User: How can a nanobody grip a surface that mixes greasy side chains with charged groups and exposed backbone? The target is a Bacillus protein annotated as group-specific protein, possibly just one domain of it.

Target sequence: MEHLEKVNRPQNLDEFIQQRCIVAIDKKIEAQLFYKACMKAFGLTKVSFIGTRTFYKNLKNMGLVLKKSNNNKIYIFGLTLK

Starting nanobody: QVQLVESGGGLVQAGGSLTLSCVASGRTDSINAMGWFRQAPGKEREFVAAILRNGGNTNYADSVKGRFTISRDDAKNTVYLQMNSLKPEETAVYYCAATSRFVDLTNPGNYGYWGQGTQVTVSS

Here is the predicted structure of the unmutated complex.
Amino acid sequence: MEHLEKVNRPQNLDEFIQQRCIVAIDKKIEAQLFYKACMKAFGLTKVSFIGTRTFYKNLKNMGLVLKKSNNNKIYIFGLTLK
Amino acid sequence: QVQLVESGGGLVQAGGSLTLSCVASGRTDSINAMGWFRQAPGKEREFVAAILRNGGNTNYADSVKGRFTISRDDAKNTVYLQMNSLKPEETAVYYCAATSRFVDLTNPGNYGYWGQGTQVTVSS
């Protein structure tokens, strides 16, 4: 229900991961999909220069592994969306 | 509600090796990451290495990459720091730290739990 999502809106990446993600060794998610999900949850419009480059660096500083796959898409390992 | 106890510090000659251990107790299932920091006299506490609980991903300060290895034994709630090719400038008190949050692991301000520290002295 969208009302429940609105009531539980995360304020930062820590809250988003705690509320909206499954954290497990066998999970992965495309980084751009994850980025878009976070921006939507934060209520931000797209602003490309504050976006993926800085966002991916922040994920790496959080200890997450980002790797490019054979299809040239970047994946985040160890979590996915609920 | 988490206690951290470091061990394994001591005196070692330059070029030598040392393994630090950190045992976590209490509500350890809430921990997202554990890390090691060090503080030399007169300097600020600096990041050394961190490891995520889930996934086992590691992060290292540039100054220690290739020489230090962080690892964990989940059954013992213990994190290890293997330090090889030690240099005199790595003389410091080494601290174990833990956080339950998904945050920048290189920032000591993001860790809520700290050990008492273990002295590492690297003689020239």

Model: It has to cover the nonpolar parts while supplying partners for the polar groups it buries. The structures and outcomes discussed here all come from computation, with nothing measured. Numbering runs sequentially along each chain, without an antibody scheme.

In the starting binder's CDR2, Leu52 rests against target Gly63, Asn54 meets Val23, and Asn57 touches Val65 while hydrogen bonding to the Gly63 backbone. In CDR3, Arg101 lies against target Asp14, Phe102 against Asp14, Ile17, Gln18 and Val23, Asp104 against Asn61, and Leu105 against Met62. The backbones of binder Ser100, Phe102 and Leu105 hydrogen bond to target Gln18, Asp14 and Asn61, respectively.

User: What happens with p.Gly55Pro, p.Phe102Ile and p.Leu105Arg?

Model: Computed binding goes down sharply, and the mutant has no reliable docking position. Ile102 replaces a broad ring that reaches both helix and strand on the target, Arg105 brings charge beside target Met62, and Pro55 stiffens a loop that only grazed target Ile25. Any of these could contribute. The starting design remains the current lead.

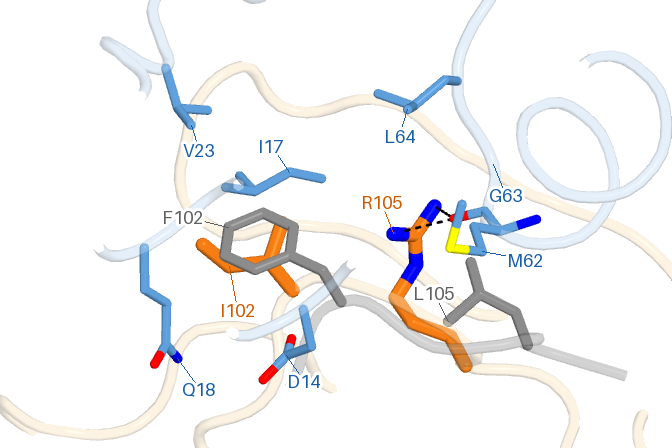
Binder changes p.Phe102Ile and p.Leu105Arg near target Ile17, Val23 and Met62, with old side chains gray, new ones orange and target residues blue. These views use one predicted model apiece and draw its polar contacts as dashes; some don't hold up in repeat predictions, and the text doesn't count them.

User: What about p.Leu52Thr and p.Asn57Ser in CDR2, with p.Asp104Ser in CDR3?

Model: Computed binding goes up, and all three are carried forward. Thr52 still rests on target Gly63. Ser57 keeps the hydrogen bond to that residue's backbone but gives up Val65. Ser104 only brushes target Asn61 and Met62, where aspartate pressed against Asn61. Smaller side chains may fit more easily, or shedding a charge may help, but the credit cannot be divided.

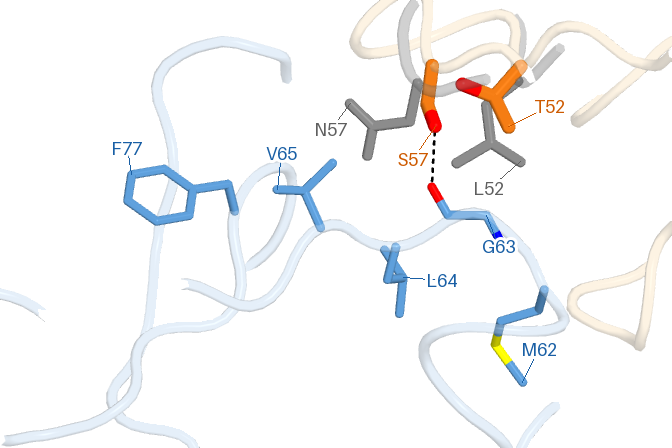
Binder changes p.Asn57Ser and p.Leu52Thr beside target Gly63 and Val65.

User: And p.Ser57Gly on top of those?

Model: This raises computed binding again, so Gly57 joins the current lead. Serine's hydrogen bond to target Gly63 disappears, leaving faint contact with Gly63 and Val65, while binder Asn59 gains a hydrogen bond to the target's Lys60 backbone. Glycine's small size or flexibility may let the loop settle differently. Giving up one hydrogen bond can pay when the neighbors fit better.

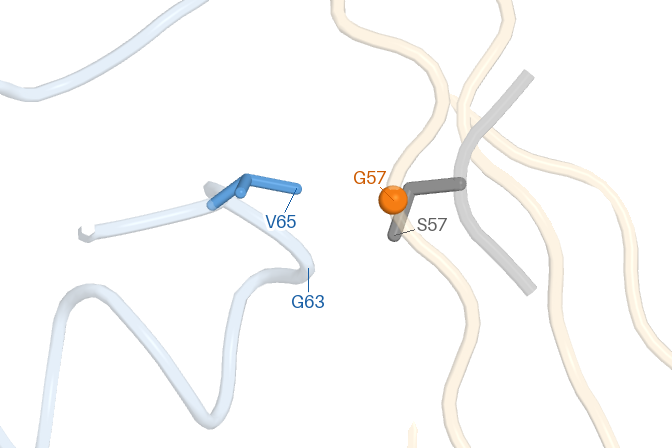
Binder change p.Ser57Gly next to target Gly63 and Val65.

User: How does p.Gly55Pro with p.Leu105Ile fare?

Model: Computed binding holds about level, and neither change is kept. Where glycine skimmed the surface, Pro55 nestles against target Leu64, Val65, Phe77 and Gly78. Ile105 preserves leucine's backbone bond to target Asn61 and its contact with Met62. Binder Thr52 gains a hydrogen bond to the Gly63 backbone, but Asn59 loses its bond to Lys60, so gains and losses may cancel.

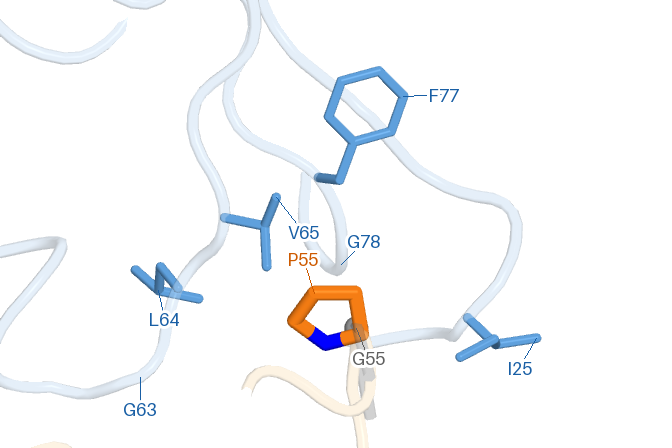
Binder change p.Gly55Pro facing target Leu64, Val65, Phe77 and Gly78.

User: What do p.Gly57Asn, p.Ser104Asp and p.Leu105Phe do together?

Model: They send computed binding far down, with no trustworthy model of the complex. Asn57 and Asp104 restore starting residues where the current lead touches lightly, and Phe105 puts a rigid ring where leucine fits against target Met62. Crowding is plausible, though the cause is not isolated.

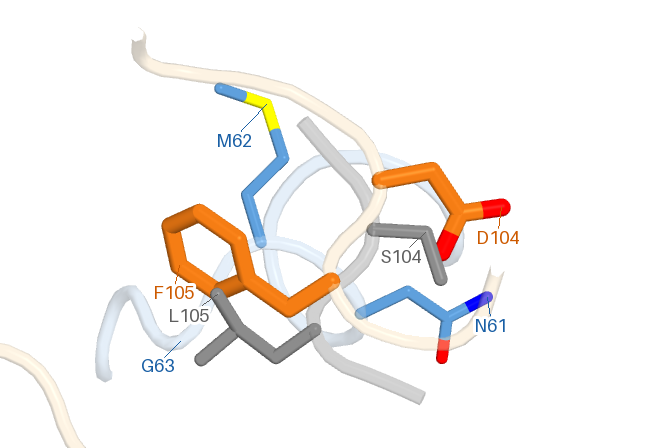
Binder changes p.Leu105Phe and p.Ser104Asp near target Asn61, Met62 and Gly63.

User: Suppose the changes are p.Thr52Val and p.Phe102Ile.

Model: Computed binding falls steeply, and the mutant's placement is uncertain. Valine resembles threonine in shape but offers no hydroxyl near target Gly63. Isoleucine is hydrophobic, yet may be too short to span target Ile17, Gln18 and Val23 as phenylalanine does. That seems the larger disturbance, but it is an inference.

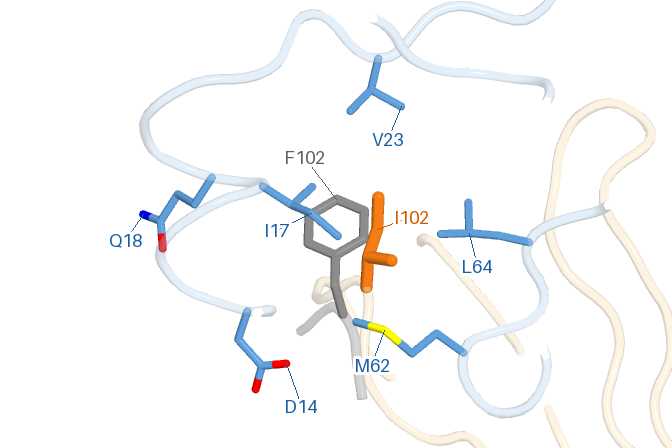
Binder change p.Phe102Ile among target Asp14, Ile17, Gln18 and Val23.

User: What comes of p.Thr52Tyr and p.Gly57Tyr?

Model: A large drop in computed binding, without a dependable pose. Both binder positions face target Gly63, where the current lead uses compact residues. A glycine lets a partner come close to the backbone, and two aromatic rings may prevent that approach.

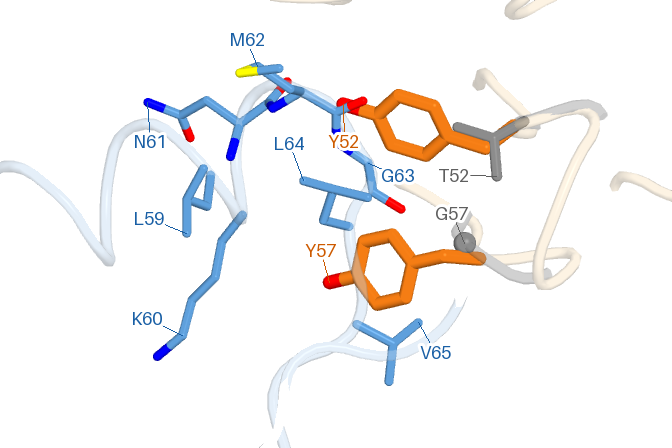
Binder changes p.Gly57Tyr and p.Thr52Tyr, laid onto the earlier design's pose near target Gly63 and Val65.

User: And p.Phe102Ile paired with p.Val103Ala?

Model: Computed binding goes down heavily, and no convincing complex emerges. Binder Val103 only grazed target Asn61 and Met62, so trimming it removes little direct contact, although it could support the loop. Suspicion falls more on losing the ring against target Ile17 and Val23, since isoleucine at 102 now recurs with different partners and the same result.

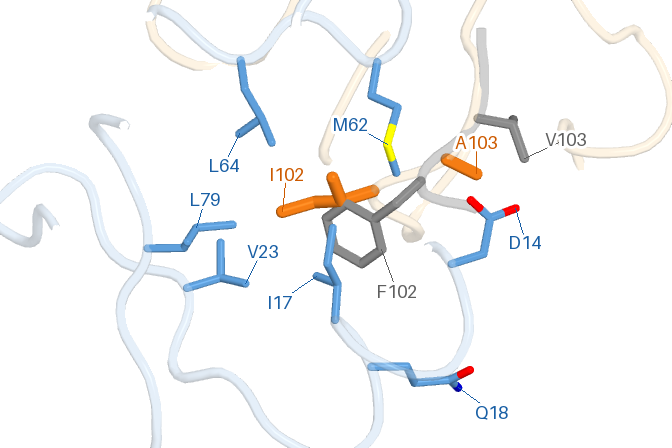
Binder changes p.Phe102Ile and p.Val103Ala near target Ile17, Val23 and Met62.

User: How about p.Asn54Ile and p.Gly55Thr in CDR2?

Model: Computed binding rises, and this mutant becomes the current lead. Asn54 lay against target Val23 and Ala24; Ile54 keeps those contacts and reaches Ile25. A hydrocarbon side chain plausibly suits that nonpolar stretch better than an amide. Thr55, like glycine, lightly touches target Ile25, Val65, Phe77 and Gly78, and also brushes Gly63. This comparison cannot separate the two changes.

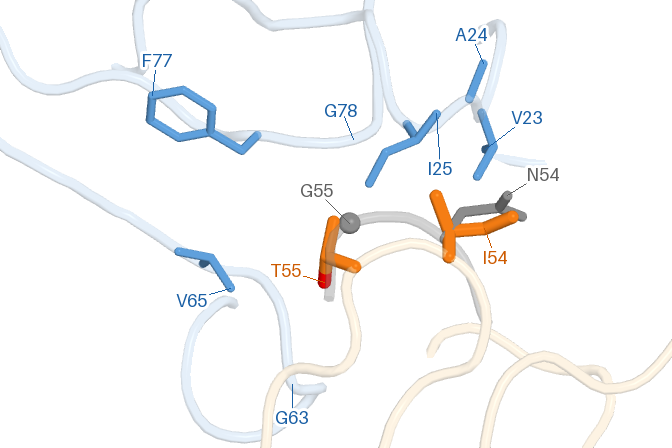
Binder changes p.Asn54Ile and p.Gly55Thr beside target Val23, Ala24, Ile25 and Phe77.

User: What is the effect of p.Asn59Trp, p.Phe102Lys and p.Val103Phe?

Model: Computed binding plunges, leaving no credible pose to inspect. Trp59 replaces the amide that bonds to the target's Lys60 backbone, Lys102 brings charge to the patch around Ile17 and Val23, and Phe103 adds bulk at a lightly touching position. Each is a possible cause.

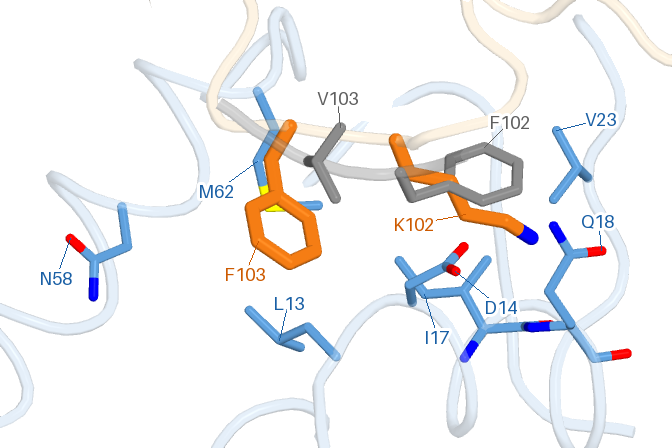
Binder changes p.Phe102Lys and p.Val103Phe, laid onto the earlier design's pose near target Asp14, Ile17 and Val23.

User: What about p.Gly57Asp with p.Val103Leu?

Model: Computed binding goes down a long way. Asp57 now presses on target Val65 and Leu103 on Asp14, where the old residues made only glancing contact. Meanwhile, binder Asn59 loses its bond to target Lys60, and Phe102 loses touch with Val23. Both new contacts pair a charged residue with a greasy one, and the added bulk may displace better interactions.

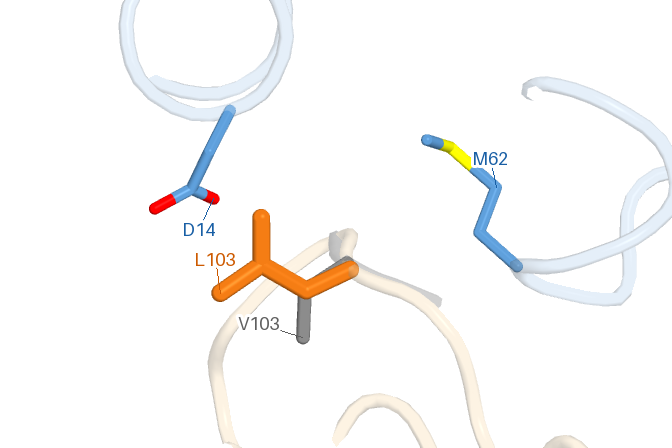
Binder change p.Val103Leu near target Asp14 and Met62.

User: And p.Thr55Gly alone?

Model: It lowers computed binding, so threonine stays. Thr55 lightly touches several target residues, including Ile25 and Phe77, whereas glycine grazes only Val65. Binder Ile54 picks up contact with target Gly78, evidently without compensating. Threonine therefore contributes in this setting, perhaps by filling a little space or steadying the loop.

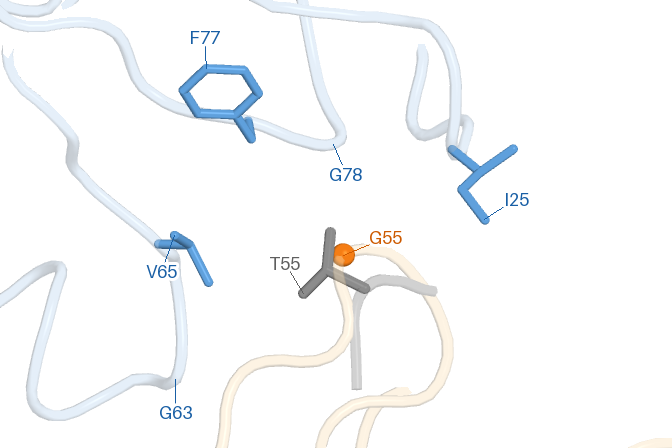
Binder change p.Thr55Gly facing target Ile25, Val65, Phe77 and Gly78.

User: What does p.Asn59Tyr do?

Model: Computed binding goes down. Tyrosine trades asparagine's hydrogen bond to the target's Lys60 backbone for one to the Gly63 backbone, and it lies against Gly63, as binder Leu105 now does too. Despite the added contact, the shorter amide is preferred, possibly because its bond to Lys60 holds the binder in a better position.

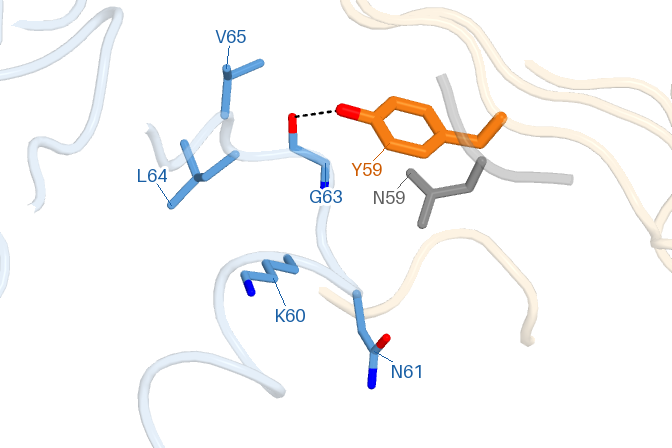
Binder change p.Asn59Tyr near target Lys60 and Gly63.

User: How do p.Ile54Gln, p.Phe102Leu and p.Leu105Met turn out?

Model: The loss in computed binding is large, and the binder cannot be placed reliably. Gln54 returns a polar group to target Val23, Ala24 and Ile25. Leu102 lacks the flat ring that covers Ile17 and Val23, and Met105 is more flexible than the leucine against Met62. These effects cannot be told apart.

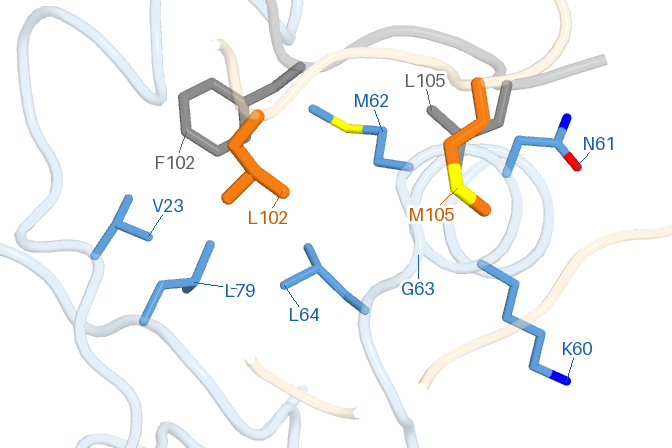
Binder changes p.Phe102Leu and p.Leu105Met near target Val23 and Met62.

User: What follows from p.Asn59His and p.Arg101Pro?

Model: Computed binding drops markedly, with no well-defined pose. Histidine may not reproduce asparagine's bond to the target's Lys60 backbone. Proline removes the positive charge beside target Asp14 and could bend CDR3 between Ser100 and Phe102, both of which bond to the target through their backbones.

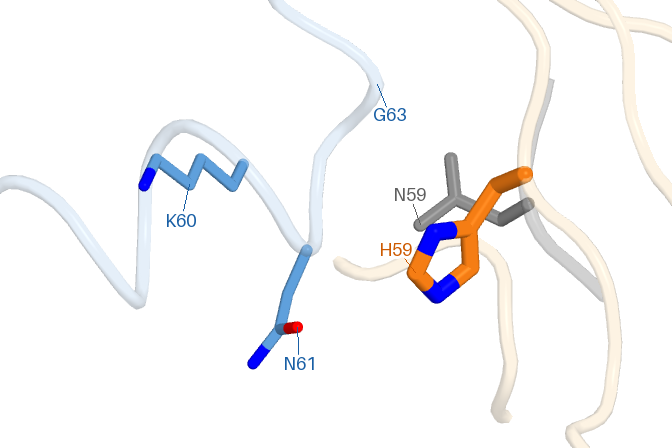
Binder change p.Asn59His beside target Lys60, Asn61 and Gly63.

User: And p.Arg101Glu by itself?

Model: Down goes computed binding, and arginine is retained. Glu101 still lies against target Asp14, but now two negative charges sit close together. Repulsion is the likely explanation, since the contact survives while the charge reverses.

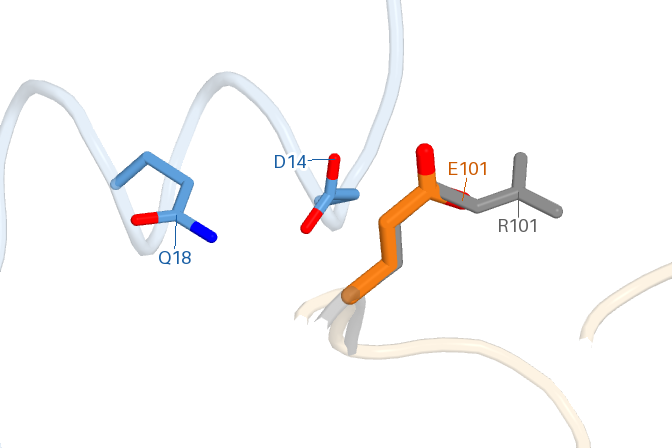
Binder change p.Arg101Glu near target Asp14 and Gln18.

User: What about p.Asn59Ala with p.Leu105Gln?

Model: Computed binding goes down substantially. Ala59 loses the bond to target Lys60 and makes no lasting contact. Gln105 keeps the backbone bond to target Asn61 and the contact with Met62, and it adds contact and a hydrogen bond at Gly63. That apparently cannot offset losing Asn59, placing an amide against methionine, or both.

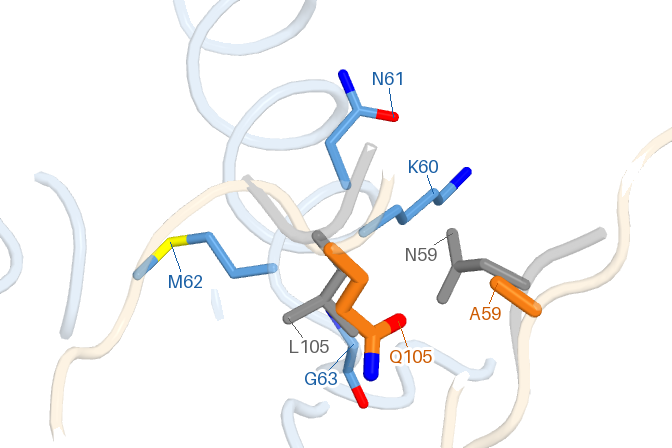
Binder changes p.Leu105Gln and p.Asn59Ala near target Lys60, Met62 and Gly63.

User: Which design comes out best overall?

Model: The one carrying p.Leu52Thr, p.Asn54Ile, p.Gly55Thr, p.Asn57Gly and p.Asp104Ser. Its computed binding is far above the starting design's, and its interface is predicted with confidence.

Final sequence: QVQLVESGGGLVQAGGSLTLSCVASGRTDSINAMGWFRQAPGKEREFVAAITRITGGTNYADSVKGRFTISRDDAKNTVYLQMNSLKPEETAVYYCAATSRFVSLTNPGNYGYWGQGTQVTVSS

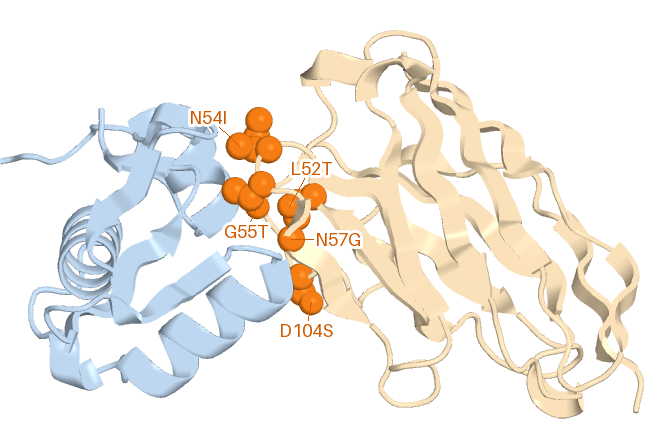
The whole final complex, with the target pale blue, the binder pale orange and side chains that differ from the start shown as orange spheres.

User: So what does this target want from a binder?

Model: In CDR3, the predictions favor phenylalanine at 102 across target Ile17, Gln18 and Val23. Every mutant replacing it fares far worse, though each also carries other changes. They favor arginine over glutamate at 101 beside target Asp14, and an aliphatic residue at 105 against Met62: leucine, or possibly isoleucine. Binder residues 100, 102 and 105 should keep their backbone hydrogen bonds.

In CDR2, the favored pattern is isoleucine at 54 along target Val23 to Ile25, threonine at 55, compact Thr52 and Gly57 near target Gly63, and Asn59 bonding to the Lys60 backbone.

The predictions discourage negative charge beside target Asp14 and, less certainly, bulk at binder positions 52, 57 and 103 or polar residues at 105. They also give reason to avoid adding contacts at the expense of the bond from binder Asn59 to target Lys60.